Researcher: The target is a carboxypeptidase regulatory-like domain-containing protein from Rubinisphaera brasiliensis, possibly just one domain of it. The site spans several strands and neighbouring loops, and the binder is a nanobody.

Target sequence: MRVSIAAVLTAFSLFLTGCGGGGDTPDLGKVYGKVTIDGNPAASVLVTYTPAAGGRQSIGETGPDGSYQLVYSSDNMGAIIGEHNVTISSIVELDPESADTMNPGSSVPKEYLDVTKTVTVDAGSNEIDLTYP

Starting nanobody: QVQLVESGGGLVQPGGSLRLSCAASGFTSPPIMSSWVRQAPGEGFEWVSSITLLRRIKDGDSAKGRFTTSRDDAKNTLYLQMSNLQPEDTGVYYCATVGLDESGYQQVSWGQGTQVTVSS

In silico complex, binder last:
Amino acid sequence: MRVSIAAVLTAFSLFLTGCGGGGDTPDLGKVYGKVTIDGNPAASVLVTYTPAAGGRQSIGETGPDGSYQLVYSSDNMGAIIGEHNVTISSIVELDPESADTMNPGSSVPKEYLDVTKTVTVDAGSNEIDLTYP
Amino acid sequence: QVQLVESGGGLVQPGGSLRLSCAASGFTSPPIMSSWVRQAPGEGFEWVSSITLLRRIKDGDSAKGRFTTSRDDAKNTLYLQMSNLQPEDTGVYYCATVGLDESGYQQVSWGQGTQVTVSS
């Protein structure tokens, strides 16, 4: 028996007084994966998921093996369920000899800074690998 | 807007310990990286240590073996535990964060600093 998504959401909303117990965290899916650039795992990459329908971005940083996990907020891992535009960038560094100067990172070649990928985040866990090119 | 407030500085004798705190507010997304930076009298800034989004720690030479950086996400607070302090550690200690602005660009925010003085 199909229960419409709208009917389920309405029942859930009516069960909550006000704006869902004072929280404004939407439904999230966990997201993890690896970033590969030119055939190699890419460390020190900032991964940004921007919901296509609007809402808070989620970000991740890649470790030495290119792996990342998305963070939505300090208390919540993952990203809003739905379609996302995904971009990557190099994480800036403070200059070890002077903290008033940021060094632009070099982990992402400039030709990939303009590349936007579209992915879908589902409920539960999502393994989404990002390969450039 | 991001606001950073350092505290916990003060006067200690050589060999002493201090714990610095940096209370953060105004983030729309979690900071990508949070750092401790210091400035000794008459000198430029020196990077002390950093902690990344997923808690990867990178220490500068001044921090190795003596200082420990940590983060309490429930309190939005960055810590620097300093031990075996020497007169050379005297200076103003700042926290700095890298975060995303509304356009998705990385921006650095700075606190006002807290004074640490190590003197016998």
């Amino acid at each position: 028996m199909r229960v419409s998504i709208a009917a389920v959401l309405t029942a859930f909303s009516l069960f909550l007084t006000g704006c869902g117990g004072g929280g404004d965290t939407p439904d999230l899916g966990k997201v993890y994966g690896k970033v590969t650039i030119d055939g190699n795992p890419a460390a020190s990459v900032l991964v940004t998921y921007t919901p296509a329908a609007g809402g808070r971005q989620s970000i991740g940083e890649t470790g030495p093996d290119g792996s990342y996990q998305l963070v939505y907020s300090s208390d919540n891992m993952g990203a809003i369920i739905g379609e996302h535009n995904v971009t990557i960038s190099s994480i800036v560094e403070l200059d070890p000899e002077s903290a008033d100067t940021m060094n632009p990172g070099s982990s992402v070649p400039k030709e990939y800074l303009d590349v936007t990928k579209t992915v879908t985040v589902d409920a539960g866990s999502n393994e989404i690998d990002l390969t450039y090119p | 807007q991001v606001q950073l407030v350092e505290s916990g500085g003060g006067l200690v004798q050589p060999g002493g310990s201090l714990r610095l705190s940096c209370a953060a507010s105004g983030f729309t997304s979690p900071p990508i990286m949070s750092s401790w930076v210091r400035q000794a009298p008459g000198e430029g800034f020196e990077w002390v240590s950093s902690i990344t989004l997923l808690r990867r720690i990178k220490d500068g030479d001044s921090a190795k073996g003596r200082f420990t950086t940590s983060r309490d996400d429930a309190k939005n607070t960055l810590y620097l535990q300093m031990s075996n302090l020497q007169p050379e550690d005297t200076g103003v200690y700042y926290c700095a964060t890298v975060g995303l602005d509304e356009s998705g660009y990385q921006q650095v925010s700075w606190g006002q600093g807290t004074q640490v003085t190590v003197s016998s």

Modeller: Numbering runs sequentially along each chain, without an antibody scheme. The target offers nonpolar side chains at L46, I59, V71, I91, V92 and L94, along with charged ones at R56, E61 and E93. All structures here are computed, and every effect on binding is a judgement of the predicted interface, not a measurement.

Researcher: What does L53R do? The binder's L53, in CDR2, rests against the target's I59, G60, E61 and V71.

Modeller: It is predicted to diminish binding sharply, leaving no reliable pose. Despite the acidic E61 nearby, this patch is mostly nonpolar and probably suits leucine better than a long, charged side chain. The starting design remains the current lead.

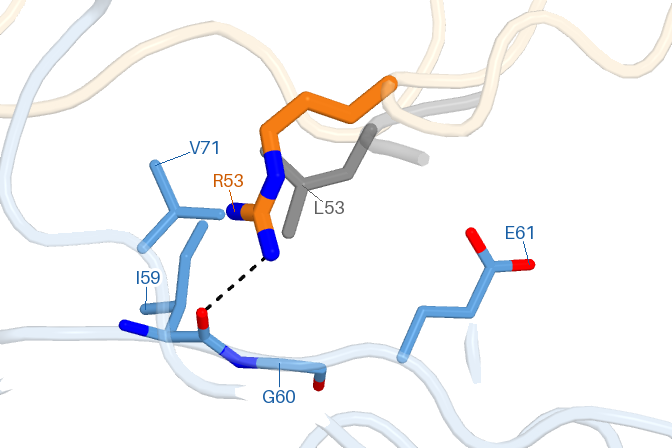
L53R beside the target's I59, G60, E61 and V71, with the old side chain gray, the new one orange and target residues blue. Throughout, dashed lines are the polar contacts of just the one model drawn; the text follows the consensus of the predictions, so the two can differ.

Researcher: And T52S? The binder's T52 hydrogen-bonds to the target's E61 and packs against it.

Modeller: Predicted binding is essentially unchanged. Serine keeps the hydrogen bond but gives up the packing, suggesting that the hydroxyl matters more than the methyl group. The current lead keeps threonine.

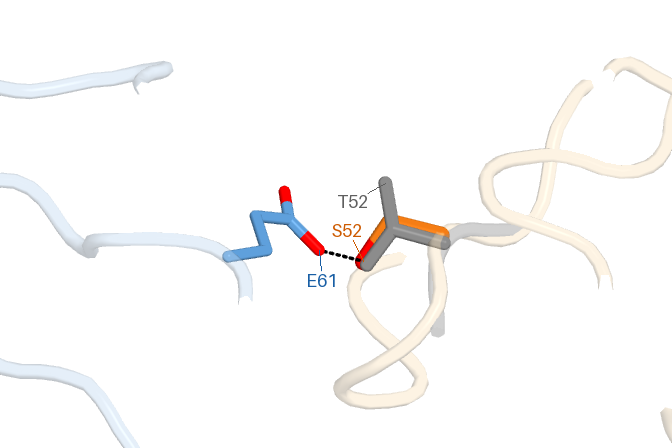
T52S beside the target's E61.

Researcher: How about T28P/M33V in CDR1? The backbone of the binder's T28 hydrogen-bonds to the target's R56, while M33 only grazes the target's V92 and L94.

Modeller: Predicted binding is improved, and this design becomes the current lead. P28 keeps the backbone bond, and V33 lightly brushes the target's I91 and V92. Elsewhere, the binder's P30 gains packing on target I59, K58 forms a salt bridge with target E93, and D73 makes a backbone hydrogen bond with target S74, though F45 leaves target A99. Proline and valine may restrain the loop in a useful shape, but neither can be credited alone.

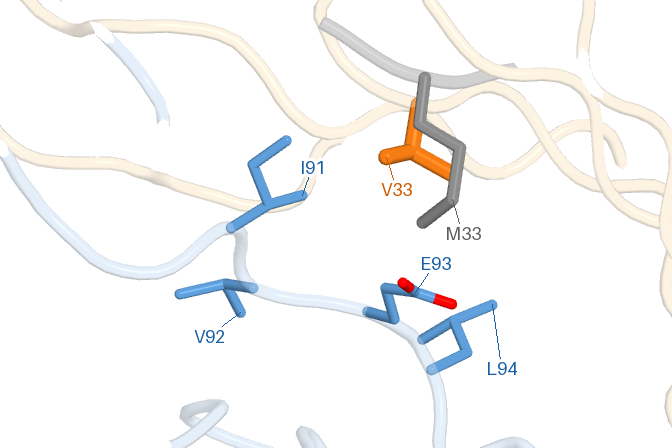
M33V beside the target's I91, V92, E93 and L94.

Researcher: What about L53Y/Q106V? The binder's L53 now also has a backbone hydrogen bond to target E61. Q106, in CDR3, packs on the target's L46 and V92 and hydrogen-bonds to the backbone of S90 and V92.

Modeller: Predicted binding is greatly reduced, with no dependable placement of the nanobody. Tyrosine may crowd the leucine's patch, and valine cannot make glutamine's side-chain hydrogen bonds. Either could be responsible, and both are dropped.

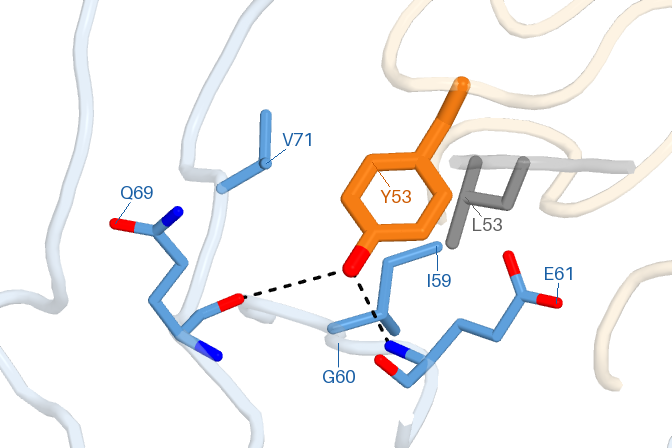
L53Y beside the target's I59, G60, E61, Q69 and V71.

Researcher: What happens with I32P/V98T? The binder's I32, in CDR1, lies on the target's L46 and I91. V98, in CDR3, just skims the target's V92 and M102.

Modeller: The pair is predicted to diminish binding strongly and is discarded. P32 keeps target L46 but trades I91 for I59, which the binder's P30 loses. T98 only brushes target V92. Proline may distort CDR1, although this design cannot separate the two changes.

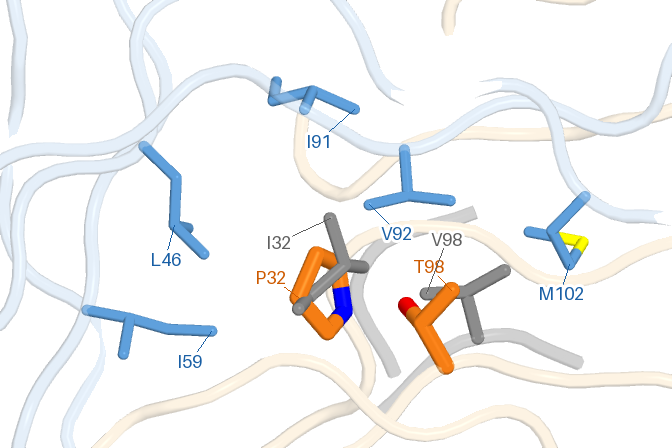
I32P/V98T beside the target's L46, I59, I91, V92 and M102.

Researcher: And T52K/Q106Y? That replaces the binder's hydroxyl at target E61 and its glutamine against target L46, S90 and V92.

Modeller: Predicted binding is heavily reduced, and no convincing pose emerges. Lysine complements glutamate in charge but may be too long for a spot that threonine and serine both suit. Tyrosine also removes the amide that bonds to the target's backbone. The blame cannot be divided, and the current lead stands.

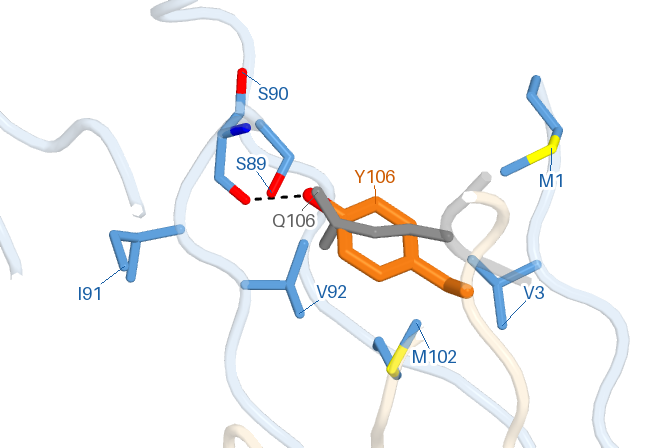
Q106Y with the target's M1, V3, S89, S90, I91, V92 and M102.

Researcher: What of L53V/Q106V? It puts valines where the binder's leucine covers target I59 through E61 and V71, and where its glutamine meets target L46, S90 and V92.

Modeller: This design is predicted to diminish binding severely, and its placement is too uncertain to read. Valine at 53 stays nonpolar but may not reach across the patch. Since Q106V appears in both this design and the L53Y one, it could also account for both losses. Neither change is kept.

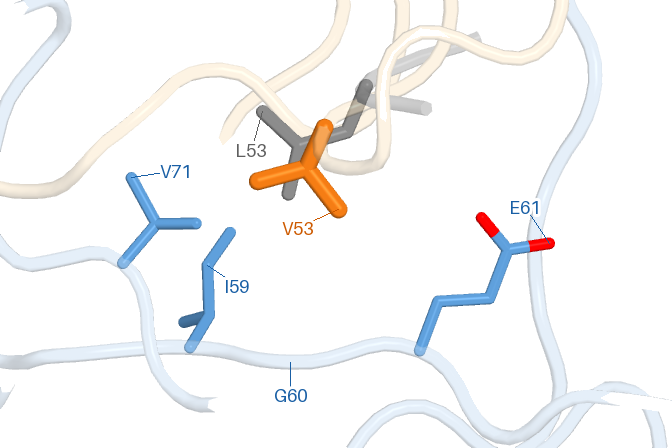
L53V beside the target's I59, G60, E61 and V71.

Researcher: How does A96M fare? The binder's A96, at the base of CDR3, has only a glancing contact with the target's L94.

Modeller: Predicted binding is reduced, so alanine stays. Methionine does pack on L94, and the binder's F45 regains target A99. However, L53 loses its packing on target E61, and K58 loses its salt bridge to target E93. The local gain seems to cost contacts in CDR2.

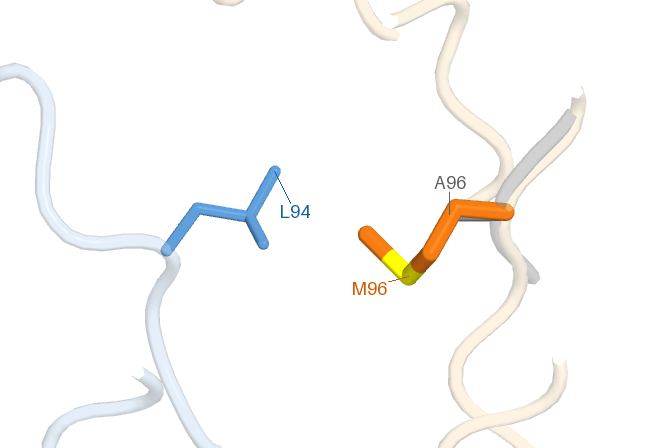
A96M beside the target's L94, with the old binder overlaid on the new pose.

Researcher: And I32F/L100D? The binder's I32 sits on target L46 and I91, while L100, in CDR3, lightly touches target L46, T48, Q57 and I59.

Modeller: Together they are predicted to diminish binding drastically, with no trustworthy pose, and neither carries forward. The ring may fit poorly in isoleucine's place, and aspartate brings a charge to a surface with no obvious partner for it. Either explanation is possible.

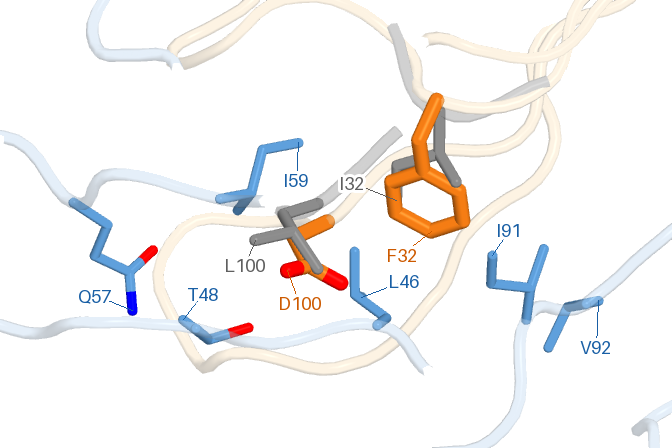
I32F/L100D overlaid on the earlier design's pose, beside the target's L46, T48, Q57, I59, I91 and V92.

Researcher: What about L54D/V98F? The binder's L54 packs on target E61 and makes a backbone hydrogen bond with it. V98 is at the fringe of target V92 and M102.

Modeller: Predicted binding is greatly reduced, and the complex has no credible arrangement. Aspartate could be repelled by E61, while phenylalanine could crowd V92. Their effects cannot be told apart, and both are set aside.

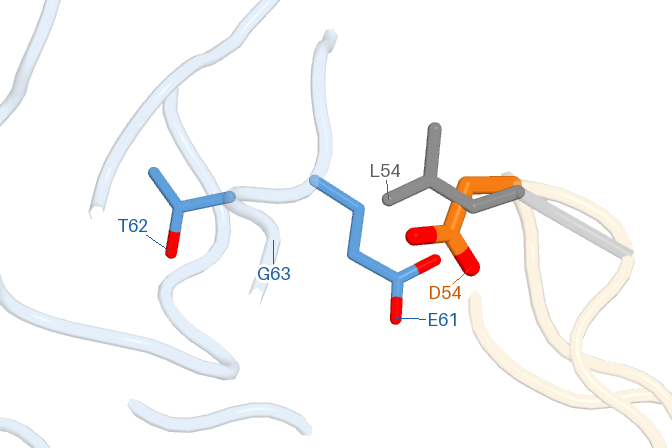
L54D overlaid on the earlier design's pose, beside the target's E61, T62 and G63.

Researcher: And S29R/V98Y? The binder's S29, in CDR1, hardly meets the target's R56, and V98 is similarly loose against target V92 and M102.

Modeller: The combination is predicted to diminish binding, so the current lead holds. Y98 packs on target V92 and M102. R29 packs on target I59 and R56, putting like charges close together. The binder's P30 and I32 shift partners, I32 losing target I91, and L53 loses target V71, though the binder's own R56 gains a bond to the backbone of target T62. Repulsion and displaced packing may outweigh the additions, but neither change is isolated.

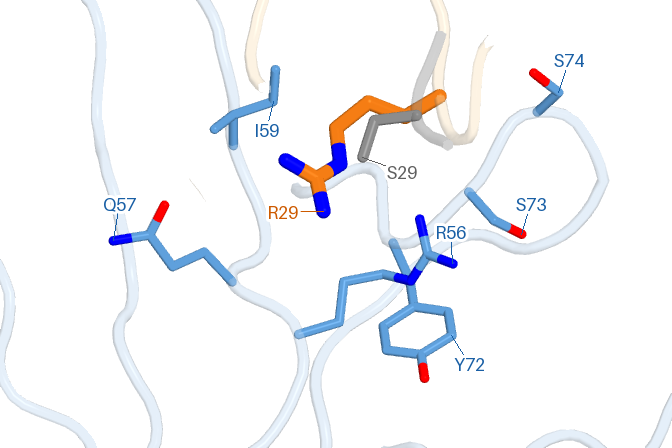
S29R beside the target's R56, Q57, I59, Y72, S73 and S74, with the old binder overlaid on the new pose.

Researcher: What does I32F do alone, replacing the binder's isoleucine on target L46 and I91?

Modeller: Predicted binding is sharply reduced, and isoleucine stays. F32 contacts target L46 and I59 but misses I91, and the binder's Q106 comes off target L46. The proline design also lost I91, so a shape that spans L46 and I91 seems to matter more than nonpolar character alone.

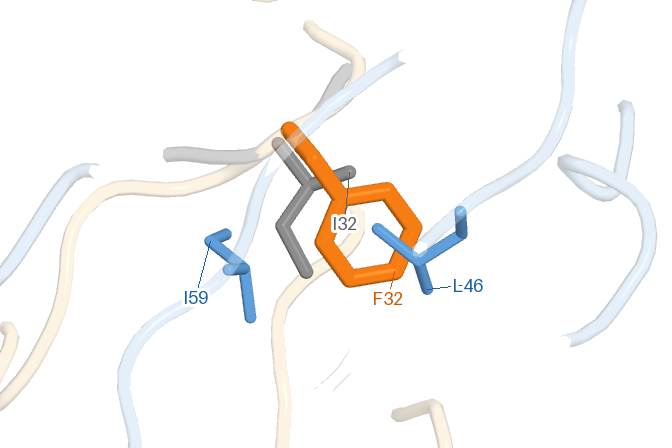
I32F beside the target's L46 and I59, with the old binder overlaid on the new pose.

Researcher: And S29G, where the binder's serine only brushes target R56?

Modeller: It is predicted to diminish binding strongly and is dropped. Glycine keeps that faint contact, yet the binder's K58 salt bridge to target E93 and D73 backbone bond to target S74 disappear. The local contacts do not explain so large a loss. Glycine may make CDR1 too flexible.

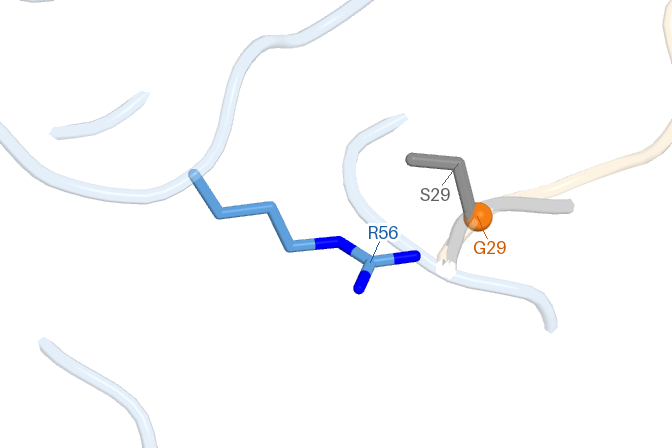
S29G beside the target's R56, with the old binder overlaid on the new pose.

Researcher: How about S29T, at that same light contact with target R56?

Modeller: This change is predicted to boost binding and joins the current lead. T29 packs on the target's Q57 and I59. Its added methyl group probably supplies contact that serine and glycine cannot, without bringing arginine's charge near target R56.

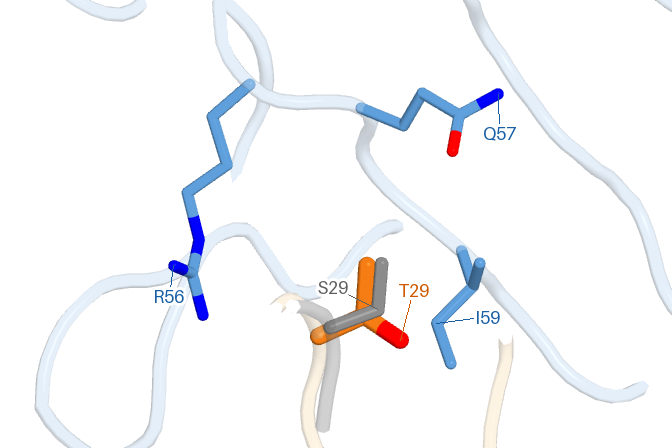
S29T beside the target's R56, Q57 and I59.

Researcher: What about Q106Y by itself? The binder's glutamine still packs on target L46 and V92 and bonds to the backbone of S90 and V92.

Modeller: Predicted binding is greatly reduced, so glutamine remains. Tyrosine packs on target L46, V92 and M102 and hydrogen-bonds to S89, but the backbone bonds vanish and the pose shifts. The binder's F45 and V98 gain packing, while T29 leaves target Q57 and I59, and P30 leaves I59 too. Glutamine's amide probably holds the nanobody in register, which would also fit the valine designs.

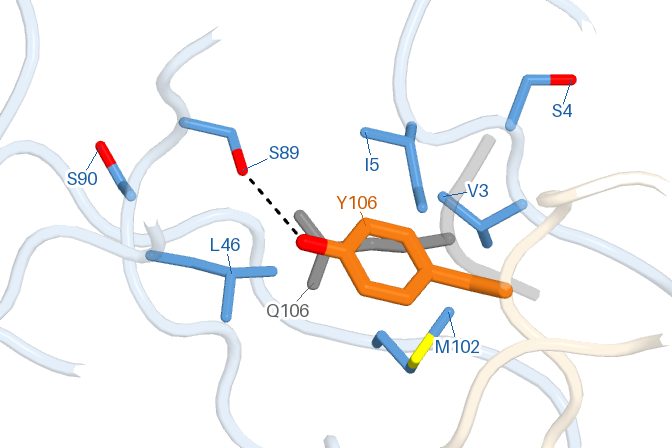
Q106Y with the target's V3, S4, I5, L46, S89, S90 and M102.

Researcher: And A96V, at the binder's slight contact with target L94?

Modeller: Valine is predicted to diminish binding heavily and is not kept. It still only grazes L94, while the binder's T29 loses target Q57 and P30 loses target I59. Why the effect is so large is unclear. Together with methionine, it suggests little tolerance for anything bigger than alanine.

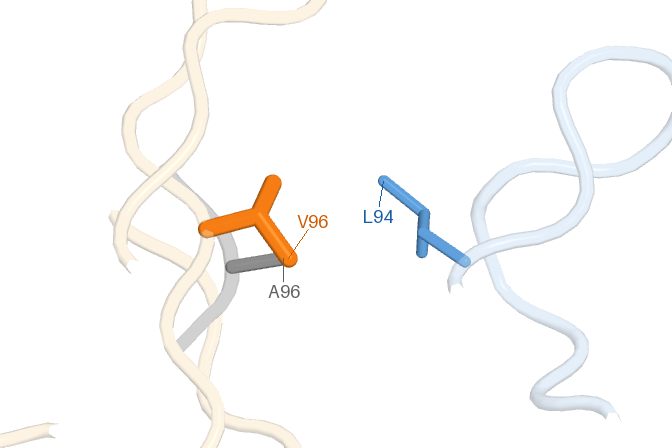
A96V beside the target's L94.

Researcher: What does S35D do? The binder's S35, at the end of CDR1, also makes only faint contact with target L94.

Modeller: Predicted binding is about the same. D35 packs on L94, as does the binder's framework residue W110. The extra contact may be offset by the cost of placing a charge against leucine. The current lead keeps serine.

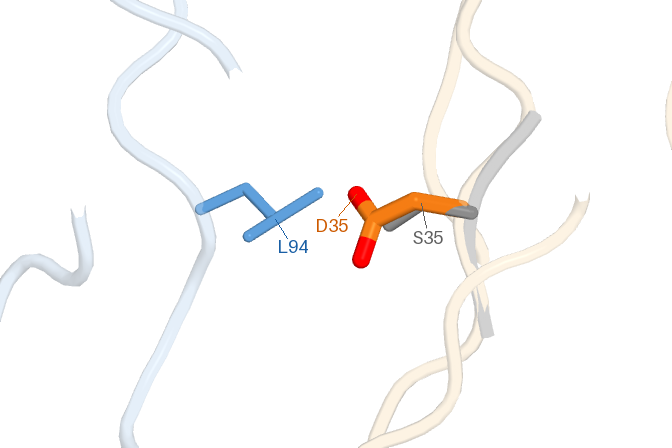
S35D beside the target's L94.

Researcher: And L54A/V98T? The binder's L54 has its packing and backbone bond at target E61, and V98 now packs on target V92.

Modeller: Predicted binding is improved, making this the current lead. A54 keeps both interactions with E61, so leucine's bulk seems dispensable. T98 still packs on V92 and adds a hydrogen bond to its backbone. The binder's V33 gains target E93 and W110 gains target L94, while L53 loses its backbone bond to E61. The new threonine bond is a plausible contributor, though neither change is isolated. It also points to I32P as the likelier problem in I32P/V98T.

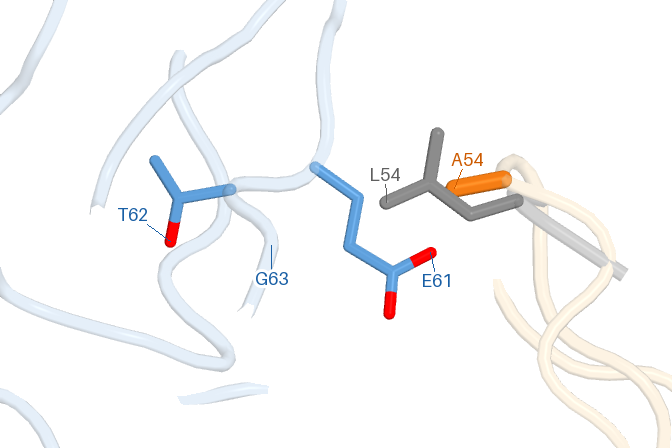
L54A beside the target's E61, T62 and G63.

Researcher: Which design is best overall?

Modeller: The one carrying T28P/S29T/M33V/L54A/V98T. Its predicted binding is greatly improved over the start, and its interface is modelled with confidence.

Final nanobody: QVQLVESGGGLVQPGGSLRLSCAASGFPTPPIVSSWVRQAPGEGFEWVSSITLARRIKDGDSAKGRFTTSRDDAKNTLYLQMSNLQPEDTGVYYCATTGLDESGYQQVSWGQGTQVTVSS

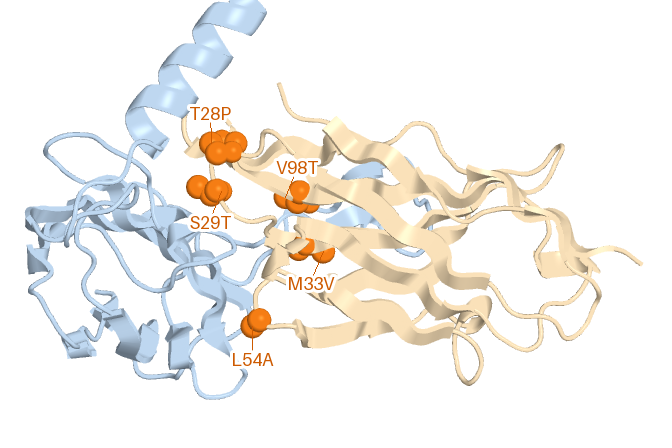
The final complex, with the target pale blue, the binder pale orange and side chains that differ from the start as orange spheres.

Researcher: So what does this target want from a binder?

Modeller: The predictions favor closely fitted nonpolar side chains beside well-placed hydrogen bonds. In CDR1, that means threonine at 29 against target Q57 and I59, proline at 30 over target I59, V71 and S73, and isoleucine at 32 spanning target L46 and I91, with P28 and V33 kept as a pair.

In CDR2, they favor leucine at 53 on the patch from target I59 to V71. Target E61 is met by a small hydroxyl side chain at 52, the backbone at 54 and a salt bridge from the binder's R56, while the binder's K58 pairs with target E93. In CDR3, glutamine at 106 and threonine at 98 bond to the target's backbone around S90 and V92.

The predictions argue against arginine at 53, phenylalanine at 32, glycine at 29, tyrosine at 106 and enlarging A96. Less certainly, because those changes come in pairs, they discourage a positive charge near target R56, a negative one near target E61 and aromatic rings at 98. Extra packing is not favored when it pulls established contacts apart.